Engineer: The target is a DUF2203 family protein from Actinomycetota.

Target sequence: MSEEEEKPIRHFSAEEANALLPSVAPLVEELRDAHALMEERQDEVTESIPTNGGGAVHREFREATSRAAKALGGLEELGLVVRDPSSGLVDFPAVREGQEVFLCWRLGEPSVAWFHPPETGFAGREPL

Starting minibinder: MYEDFAKQFKEFLEEKKKKGIPPAERASQAWLFMAKLAEKAEKTLDEDEADKVKFELFKQFKEFRKELEEKQ

Co-folded model of the target and the binder:
């Protein structure tokens, strides 16, 4: 039973990761935007007075979470790991010199140009 | 029940406060776990209960992130 839920990790070369950026970037932008709306609408709910009957602000929060979940699902289907939705940081699993690493990319960077081992995270990233 | 999800996340967050991985990585792990719990809540609770869970989990995550920044 548990063995049927194990999925092989897709490993990317730098070339493959860079080729996917046109597909990845819109999803990361959607996730960042939806996450920001969740923050904004949550703040409004804690301060709001019932105005629209039926909780329009709660509905908008729920809709933002749905957008975030959809974008996250799309990134996961491509094999990526989301690290920070606020800044738009994602990792591509990779293998470098026989070791598991991550190629990392943050929204706004022109290309996938960095990697890090799992134990150091983004802070330990080195140029490819 | 939605209170079980919120308690589980709170316990996870407390565990992440204790160890010496970088604060940004702790926040990343917390966000990913929150997303998984939200998905599970969607699958196991009715719409209204799942919405309450997702709202509470996100609130806890924001508080956790703020605490990490204040400690560092």

Analyst: All structures and binding outcomes here are computational predictions, and none has been measured.

Engineer: What does Glu42→Ile do? This glutamate, on the binder's second helix, has no lasting contact with the target.

Analyst: The design is predicted to bind more weakly than the starting one. Isoleucine makes no lasting contact either, so the interface doesn't explain the loss.

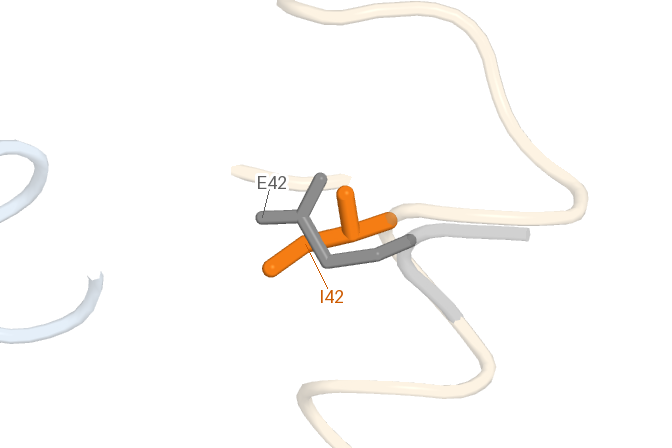
Glu42→Ile, with the old side chain in gray and the new in orange; target residues, blue in these close-ups, are too distant to appear. Each close-up shows one of several predicted models, with close polar atoms joined by dashes; some don't hold up in repeat predictions, and the text doesn't count them.

Engineer: And Arg65→Ala, on the binder's third helix? The arginine forms a salt bridge with target Glu39.

Analyst: That is predicted to impair binding severely, and no reliable bound arrangement emerges. Alanine has neither the reach nor the charge to pair with the glutamate, which suggests the bridge matters.

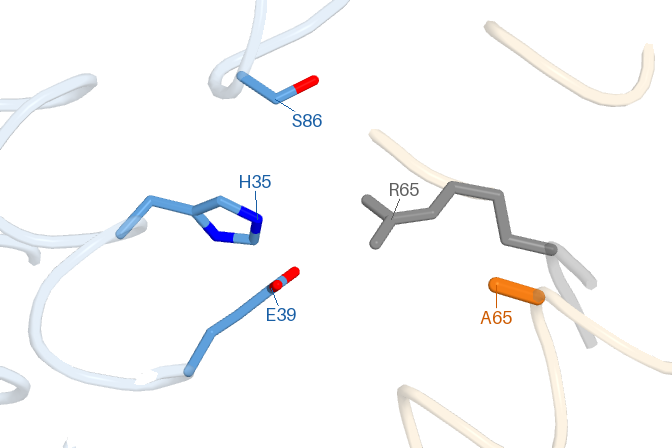
Arg65→Ala beside target His35, Glu39 and Ser86.

Engineer: What about Arg65→Ile, at that same salt bridge?

Analyst: It is predicted to bind more weakly, though the drop is smaller than with alanine. Isoleucine finds no stable partner on the target. Hydrophobic bulk apparently cannot replace the charge pair.

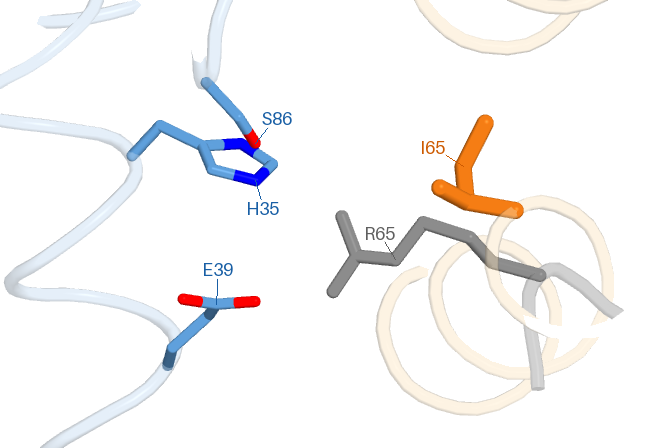
Arg65→Ile beside target His35, Glu39 and Ser86.

Engineer: Take Leu32→Ile with Ala35→Asp, both on the second helix. The leucine grazes target Val81 and Val82, and the alanine grazes target Leu72.

Analyst: The pair is predicted to impair binding. Isoleucine keeps the same faint contacts, while aspartate lies against target Leu72 and near target Glu76. Hydrogen bonds from binder Trp31 to target His35 and binder Lys54 to target Thr65 disappear. Repulsion between the acids may contribute, but either substitution could be responsible.

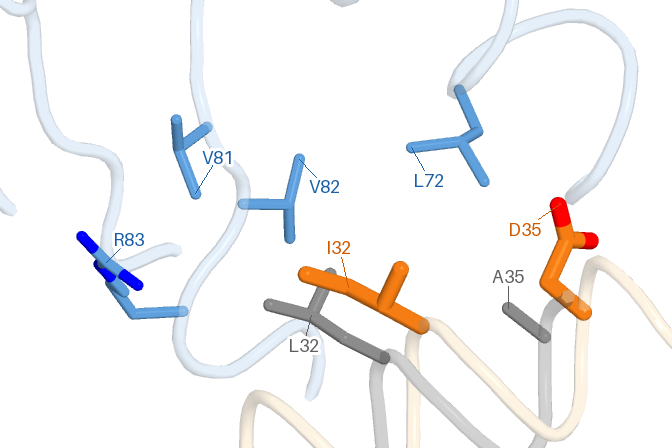
Ala35→Asp and Leu32→Ile near target Leu72, Val81, Val82 and Arg83.

Engineer: How does Leu32→Val fare alone, at that light contact with target Val81 and Val82?

Analyst: It is predicted to bind more weakly. Valine rests on target Leu72, and binder Trp31 trades target Val82 for Ala68. New hydrogen bonds form elsewhere, so the contacts give no clear explanation. Perhaps a short, β-branched residue suits this helix less well than leucine.

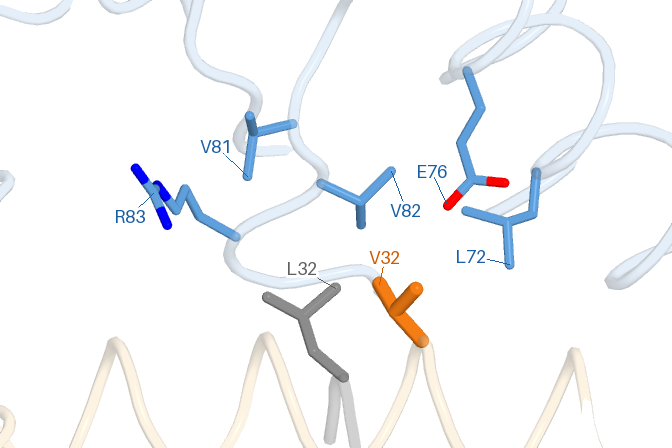
Leu32→Val near target Leu72, Glu76, Val81, Val82 and Arg83.

Engineer: Consider Ser28→Asn, also on the second helix. The serine lies against target Arg83 and hydrogen-bonds to its backbone.

Analyst: This is predicted to improve binding, and the design becomes the incumbent. Asparagine hydrogen-bonds to target Asp84 and leans on Pro85. The binder repositions, bringing its Leu32 onto target Val82. Binder Trp31 gains target Met38 and Ala68, while losing Leu72, Val82 and its hydrogen bond to His35. The longer polar side chain probably fits this stretch of strand and loop better, though the repacking may also help.

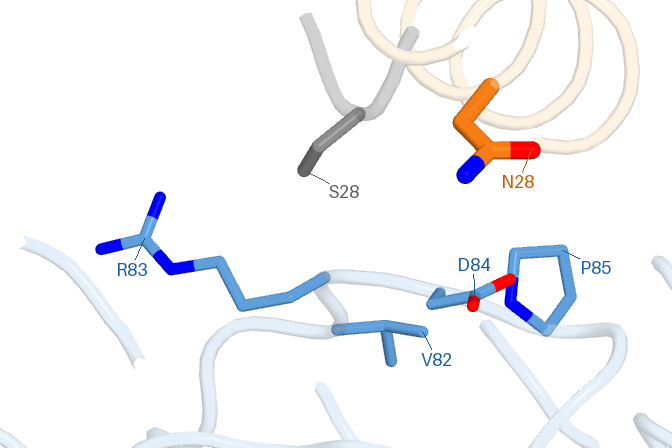
Ser28→Asn beside target Val82, Arg83, Asp84 and Pro85.

Engineer: What about Asn28→Met with Phe58→Leu? The asparagine has those contacts with target Asp84 and Pro85, and the third-helix phenylalanine sits against target Gln42, Thr46 and Phe61.

Analyst: The design is predicted to bind more weakly than the incumbent. Methionine touches target Asp84 and Pro85 without the hydrogen bond, and leucine keeps the ring's partners with a smaller side chain. Either change could account for the loss.

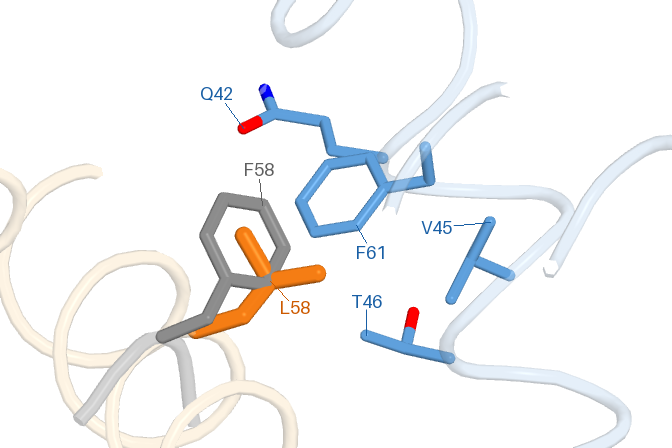
Phe58→Leu among target Gln42, Val45, Thr46 and Phe61.

Engineer: And Leu32→Gln with Ala38→Gly? The leucine nestles against target Val82 and Pro85, while the second-helix alanine brushes target Thr65 and Ala69.

Analyst: Together they are predicted to impair binding greatly, leaving no dependable model of the complex. Glutamine brings a polar group to a hydrophobic patch and glycine can loosen a helix, so both are suspects.

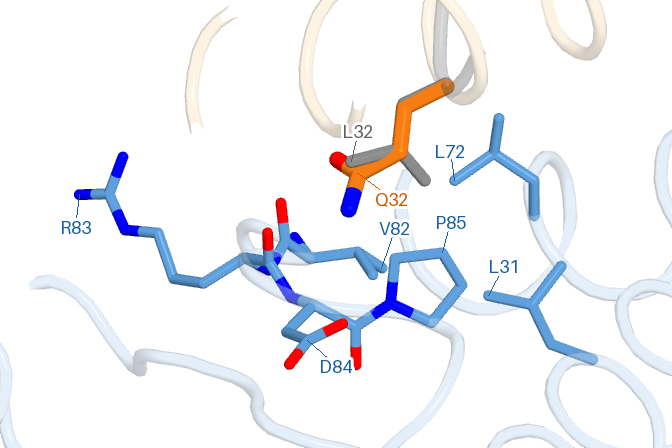
Leu32→Gln, overlaid on the earlier design's pose, with target Leu31, Leu72, Val82, Arg83, Asp84 and Pro85.

Engineer: What does Glu39→Gln do on the binder's second helix? That glutamate touches target Ala69 and sits near the like charge of target Glu76.

Analyst: Predicted binding is essentially unchanged, so the incumbent stays. Glutamine keeps the contact with target Ala69 and removes the charge, suggesting that this repulsion costs little.

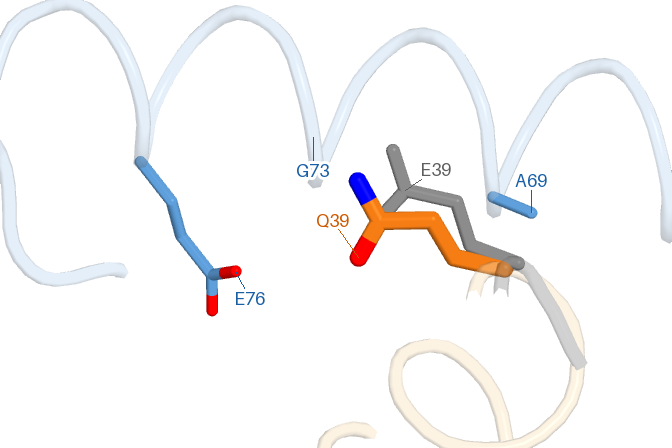
Glu39→Gln near target Ala69, Gly73 and Glu76.

Engineer: Take Ala35→Val with Lys59→Arg. The alanine just reaches target Ala69 and Leu72, and the third-helix lysine has no lasting target contact.

Analyst: This design is predicted to bind more tightly and takes over as the incumbent. Valine settles against target Ala68, Ala69 and Leu72, while arginine only skims target Thr46. Binder Lys36 also meets target Leu72, although binder Glu42 and Phe55 stop packing against target Ser66 and Arg62, respectively. Better filling of a hydrophobic patch is a plausible reason, but valine's effect isn't isolated.

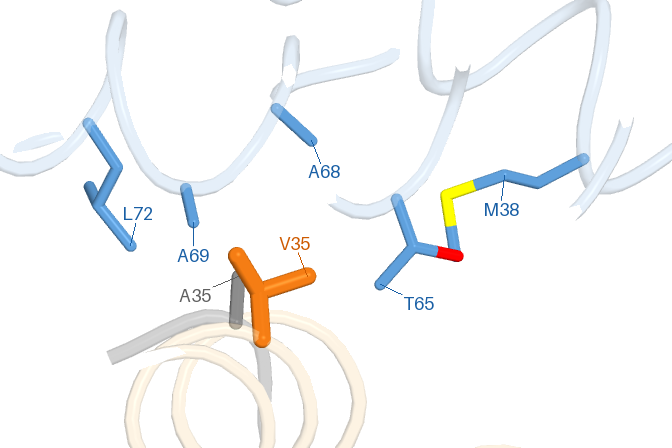
Ala35→Val among target Met38, Thr65, Ala68, Ala69 and Leu72.

Engineer: How about Trp31→His with Ala38→Ser? The second-helix tryptophan spans target Leu31, His35, Met38, Ala68 and Pro85, and the alanine grazes target Thr65.

Analyst: That is predicted to bind far more weakly. Histidine misses target Met38 and Ala68, and serine makes no lasting contact. The binder shifts, and its Asn28 loses its hold on target Arg83, Asp84 and Pro85, despite a new salt bridge from binder Glu25 to target Arg83. The smaller ring may underfill the site, though serine could contribute.

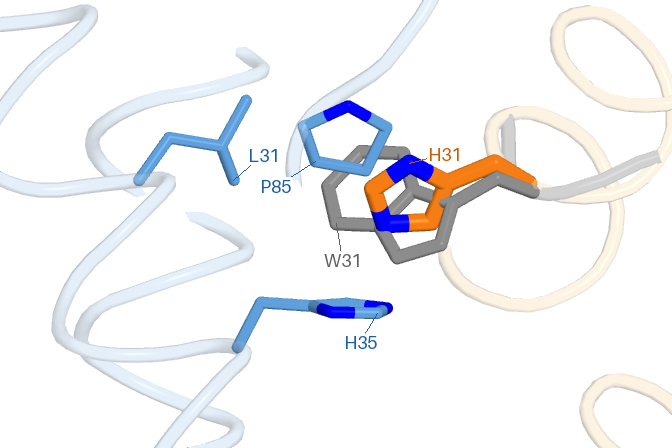
Trp31→His with target Leu31, His35 and Pro85, the old binder overlaid on the new pose.

Engineer: And Asn28→His with Arg65→Tyr? In the incumbent, the asparagine hydrogen-bonds to target Arg83's backbone and touches Asp84 and Pro85. The arginine pairs with target Glu39 and hydrogen-bonds to Gln42.

Analyst: These are predicted to impair binding sharply, and the binder cannot be placed with confidence. Tyrosine cannot form the salt bridge, which fits the earlier losses at binder position 65. Histidine's share is unknown.

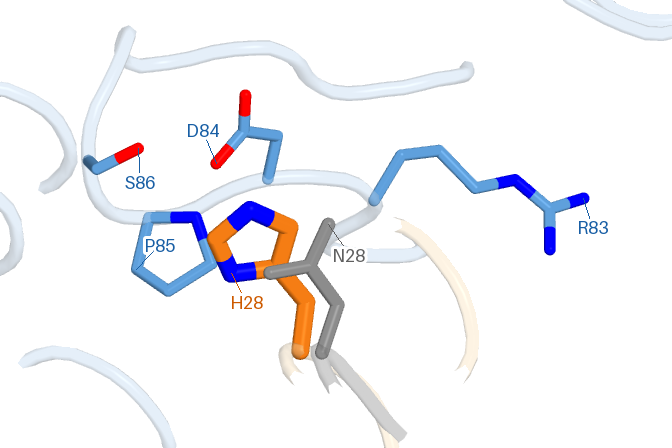
Asn28→His beside target Arg83, Asp84, Pro85 and Ser86.

Engineer: What happens with Trp31→Ser alone, where the ring lies among target Leu31, His35, Met38, Ala68 and Pro85?

Analyst: It is predicted to bind much more weakly. Serine offers a hydrogen bond to target His35 but none of the ring's packing. Binder Leu32 and Val35 pick up target Pro85 and Met38, respectively, apparently without compensating. This points to a need for a large hydrophobic surface at binder position 31.

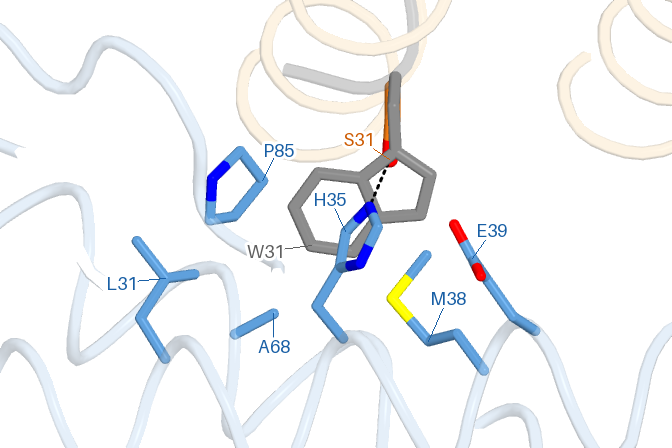
Trp31→Ser among target Leu31, His35, Met38, Glu39, Ala68 and Pro85.

Engineer: Consider Leu32→His with Glu39→Phe. The leucine now rests on target Leu72 and Val82, and the glutamate on target Ala69.

Analyst: The combination is predicted to impair binding substantially. Histidine retains only target Val82, while phenylalanine touches target Ala69 and Lys70. Binder Asn28 stops packing against target Asp84 and Pro85, and binder Asp51 against target Arg62. A polar ring may suit the hydrophobic patch poorly, or phenylalanine's bulk may disturb the fit.

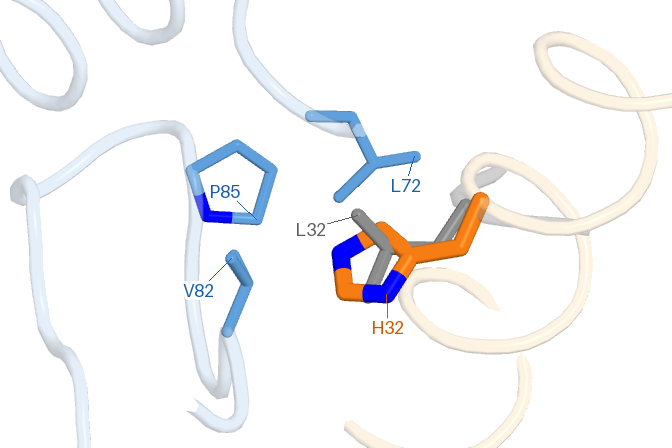
Leu32→His near target Leu72, Val82 and Pro85.

Engineer: What about Asn28→Leu with Phe61→Arg? The asparagine holds target Arg83, Asp84 and Pro85, while this phenylalanine, on the binder's third helix, only brushes target Glu39.

Analyst: The design is predicted to bind more weakly. Arginine gains a salt bridge to target Glu39, but leucine keeps only target Pro85 and loses the backbone hydrogen bond. That loss may outweigh the new bridge, though removing the phenylalanine could carry its own cost.

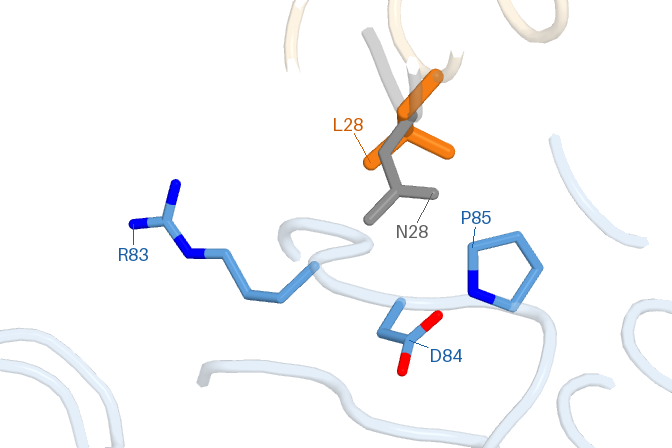
Asn28→Leu beside target Arg83, Asp84 and Pro85.

Engineer: And Glu42→Arg with Lys54→Leu? The glutamate now hydrogen-bonds to target Ser66, and the third-helix lysine lies against target Thr65.

Analyst: They are predicted to improve binding, making this the new incumbent. Leucine fits against target Phe61, Arg62 and Thr65. Arginine gives up the hydrogen bond and approaches the like charge of target Lys70, and binder Val35 loses target Leu72. Leucine's broader nonpolar packing looks the likelier benefit, but the two effects aren't separated.

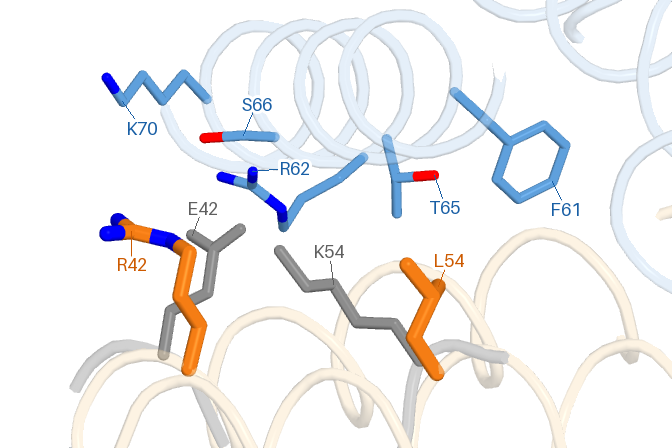
Lys54→Leu and Glu42→Arg with target Phe61, Arg62, Thr65, Ser66 and Lys70.

Engineer: How does Ala38→Gly with Phe55→Gln fare? The alanine skims target Thr65, and the third-helix phenylalanine sits against target Val45, His58 and Phe61.

Analyst: It is predicted to bind about as tightly as the incumbent, which stays. Glycine still skims target Thr65. Glutamine hydrogen-bonds to the backbone of target Val45, Thr46 and Ser48 and touches Pro50. Binder Glu39 gains a hydrogen bond to target Ser66, but binder Asn28 loses one to target Asp84, and binder Leu54 leaves target Phe61. New polar contacts may offset the lost packing.

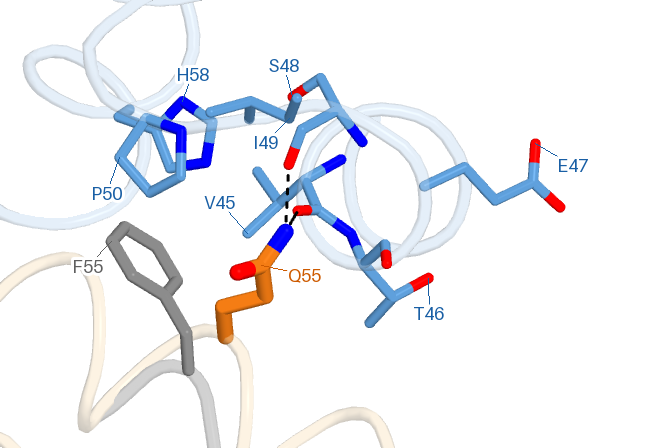
Phe55→Gln near target Val45, Thr46, Glu47, Ser48, Ile49, Pro50 and His58.

Engineer: Which design is best overall?

Analyst: The one carrying Ser28→Asn, Ala35→Val, Glu42→Arg, Lys54→Leu and Lys59→Arg. It is predicted to bind far more tightly than the starting design, with a confidently modelled interface.

Its sequence: MYEDFAKQFKEFLEEKKKKGIPPAERANQAWLFMVKLAEKARKTLDEDEADKVLFELFRQFKEFRKELEEKQ

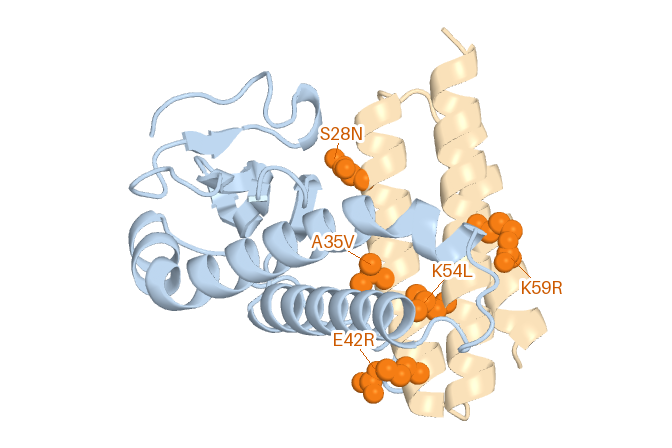
The final complex, with the target in pale blue, the binder in pale orange and side chains that differ from the start as orange spheres.

Engineer: What does this target want from a binder?

Analyst: On the binder's second helix, the predictions favor tryptophan at 31, against target Leu31, His35, Met38 and Pro85, and asparagine at 28, hydrogen-bonding to target Arg83 and Asp84. Binder Leu32 and Val35 cover the hydrophobic patch of target Ala68, Ala69, Leu72 and Val82.

On the third helix, they favor arginine at 65, paired with target Glu39. Binder Leu54, Phe55 and Phe58 surround target Phe61, although the evidence for Leu54 and Phe58, like that for Val35, comes from paired substitutions. Binder Lys36, Asp51 and Lys62 form salt bridges with target Glu76, Arg62 and Asp43, respectively, but their importance is untested. Glutamine appears tolerated at binder position 39, and at 55 alongside Gly38.

The predictions argue most clearly against shrinking binder Trp31, removing the charge of binder Arg65 or shortening binder Leu32 to valine. More tentatively, they disfavor hydrophobic side chains at binder position 28, polar ones at 32 and an acid at 35.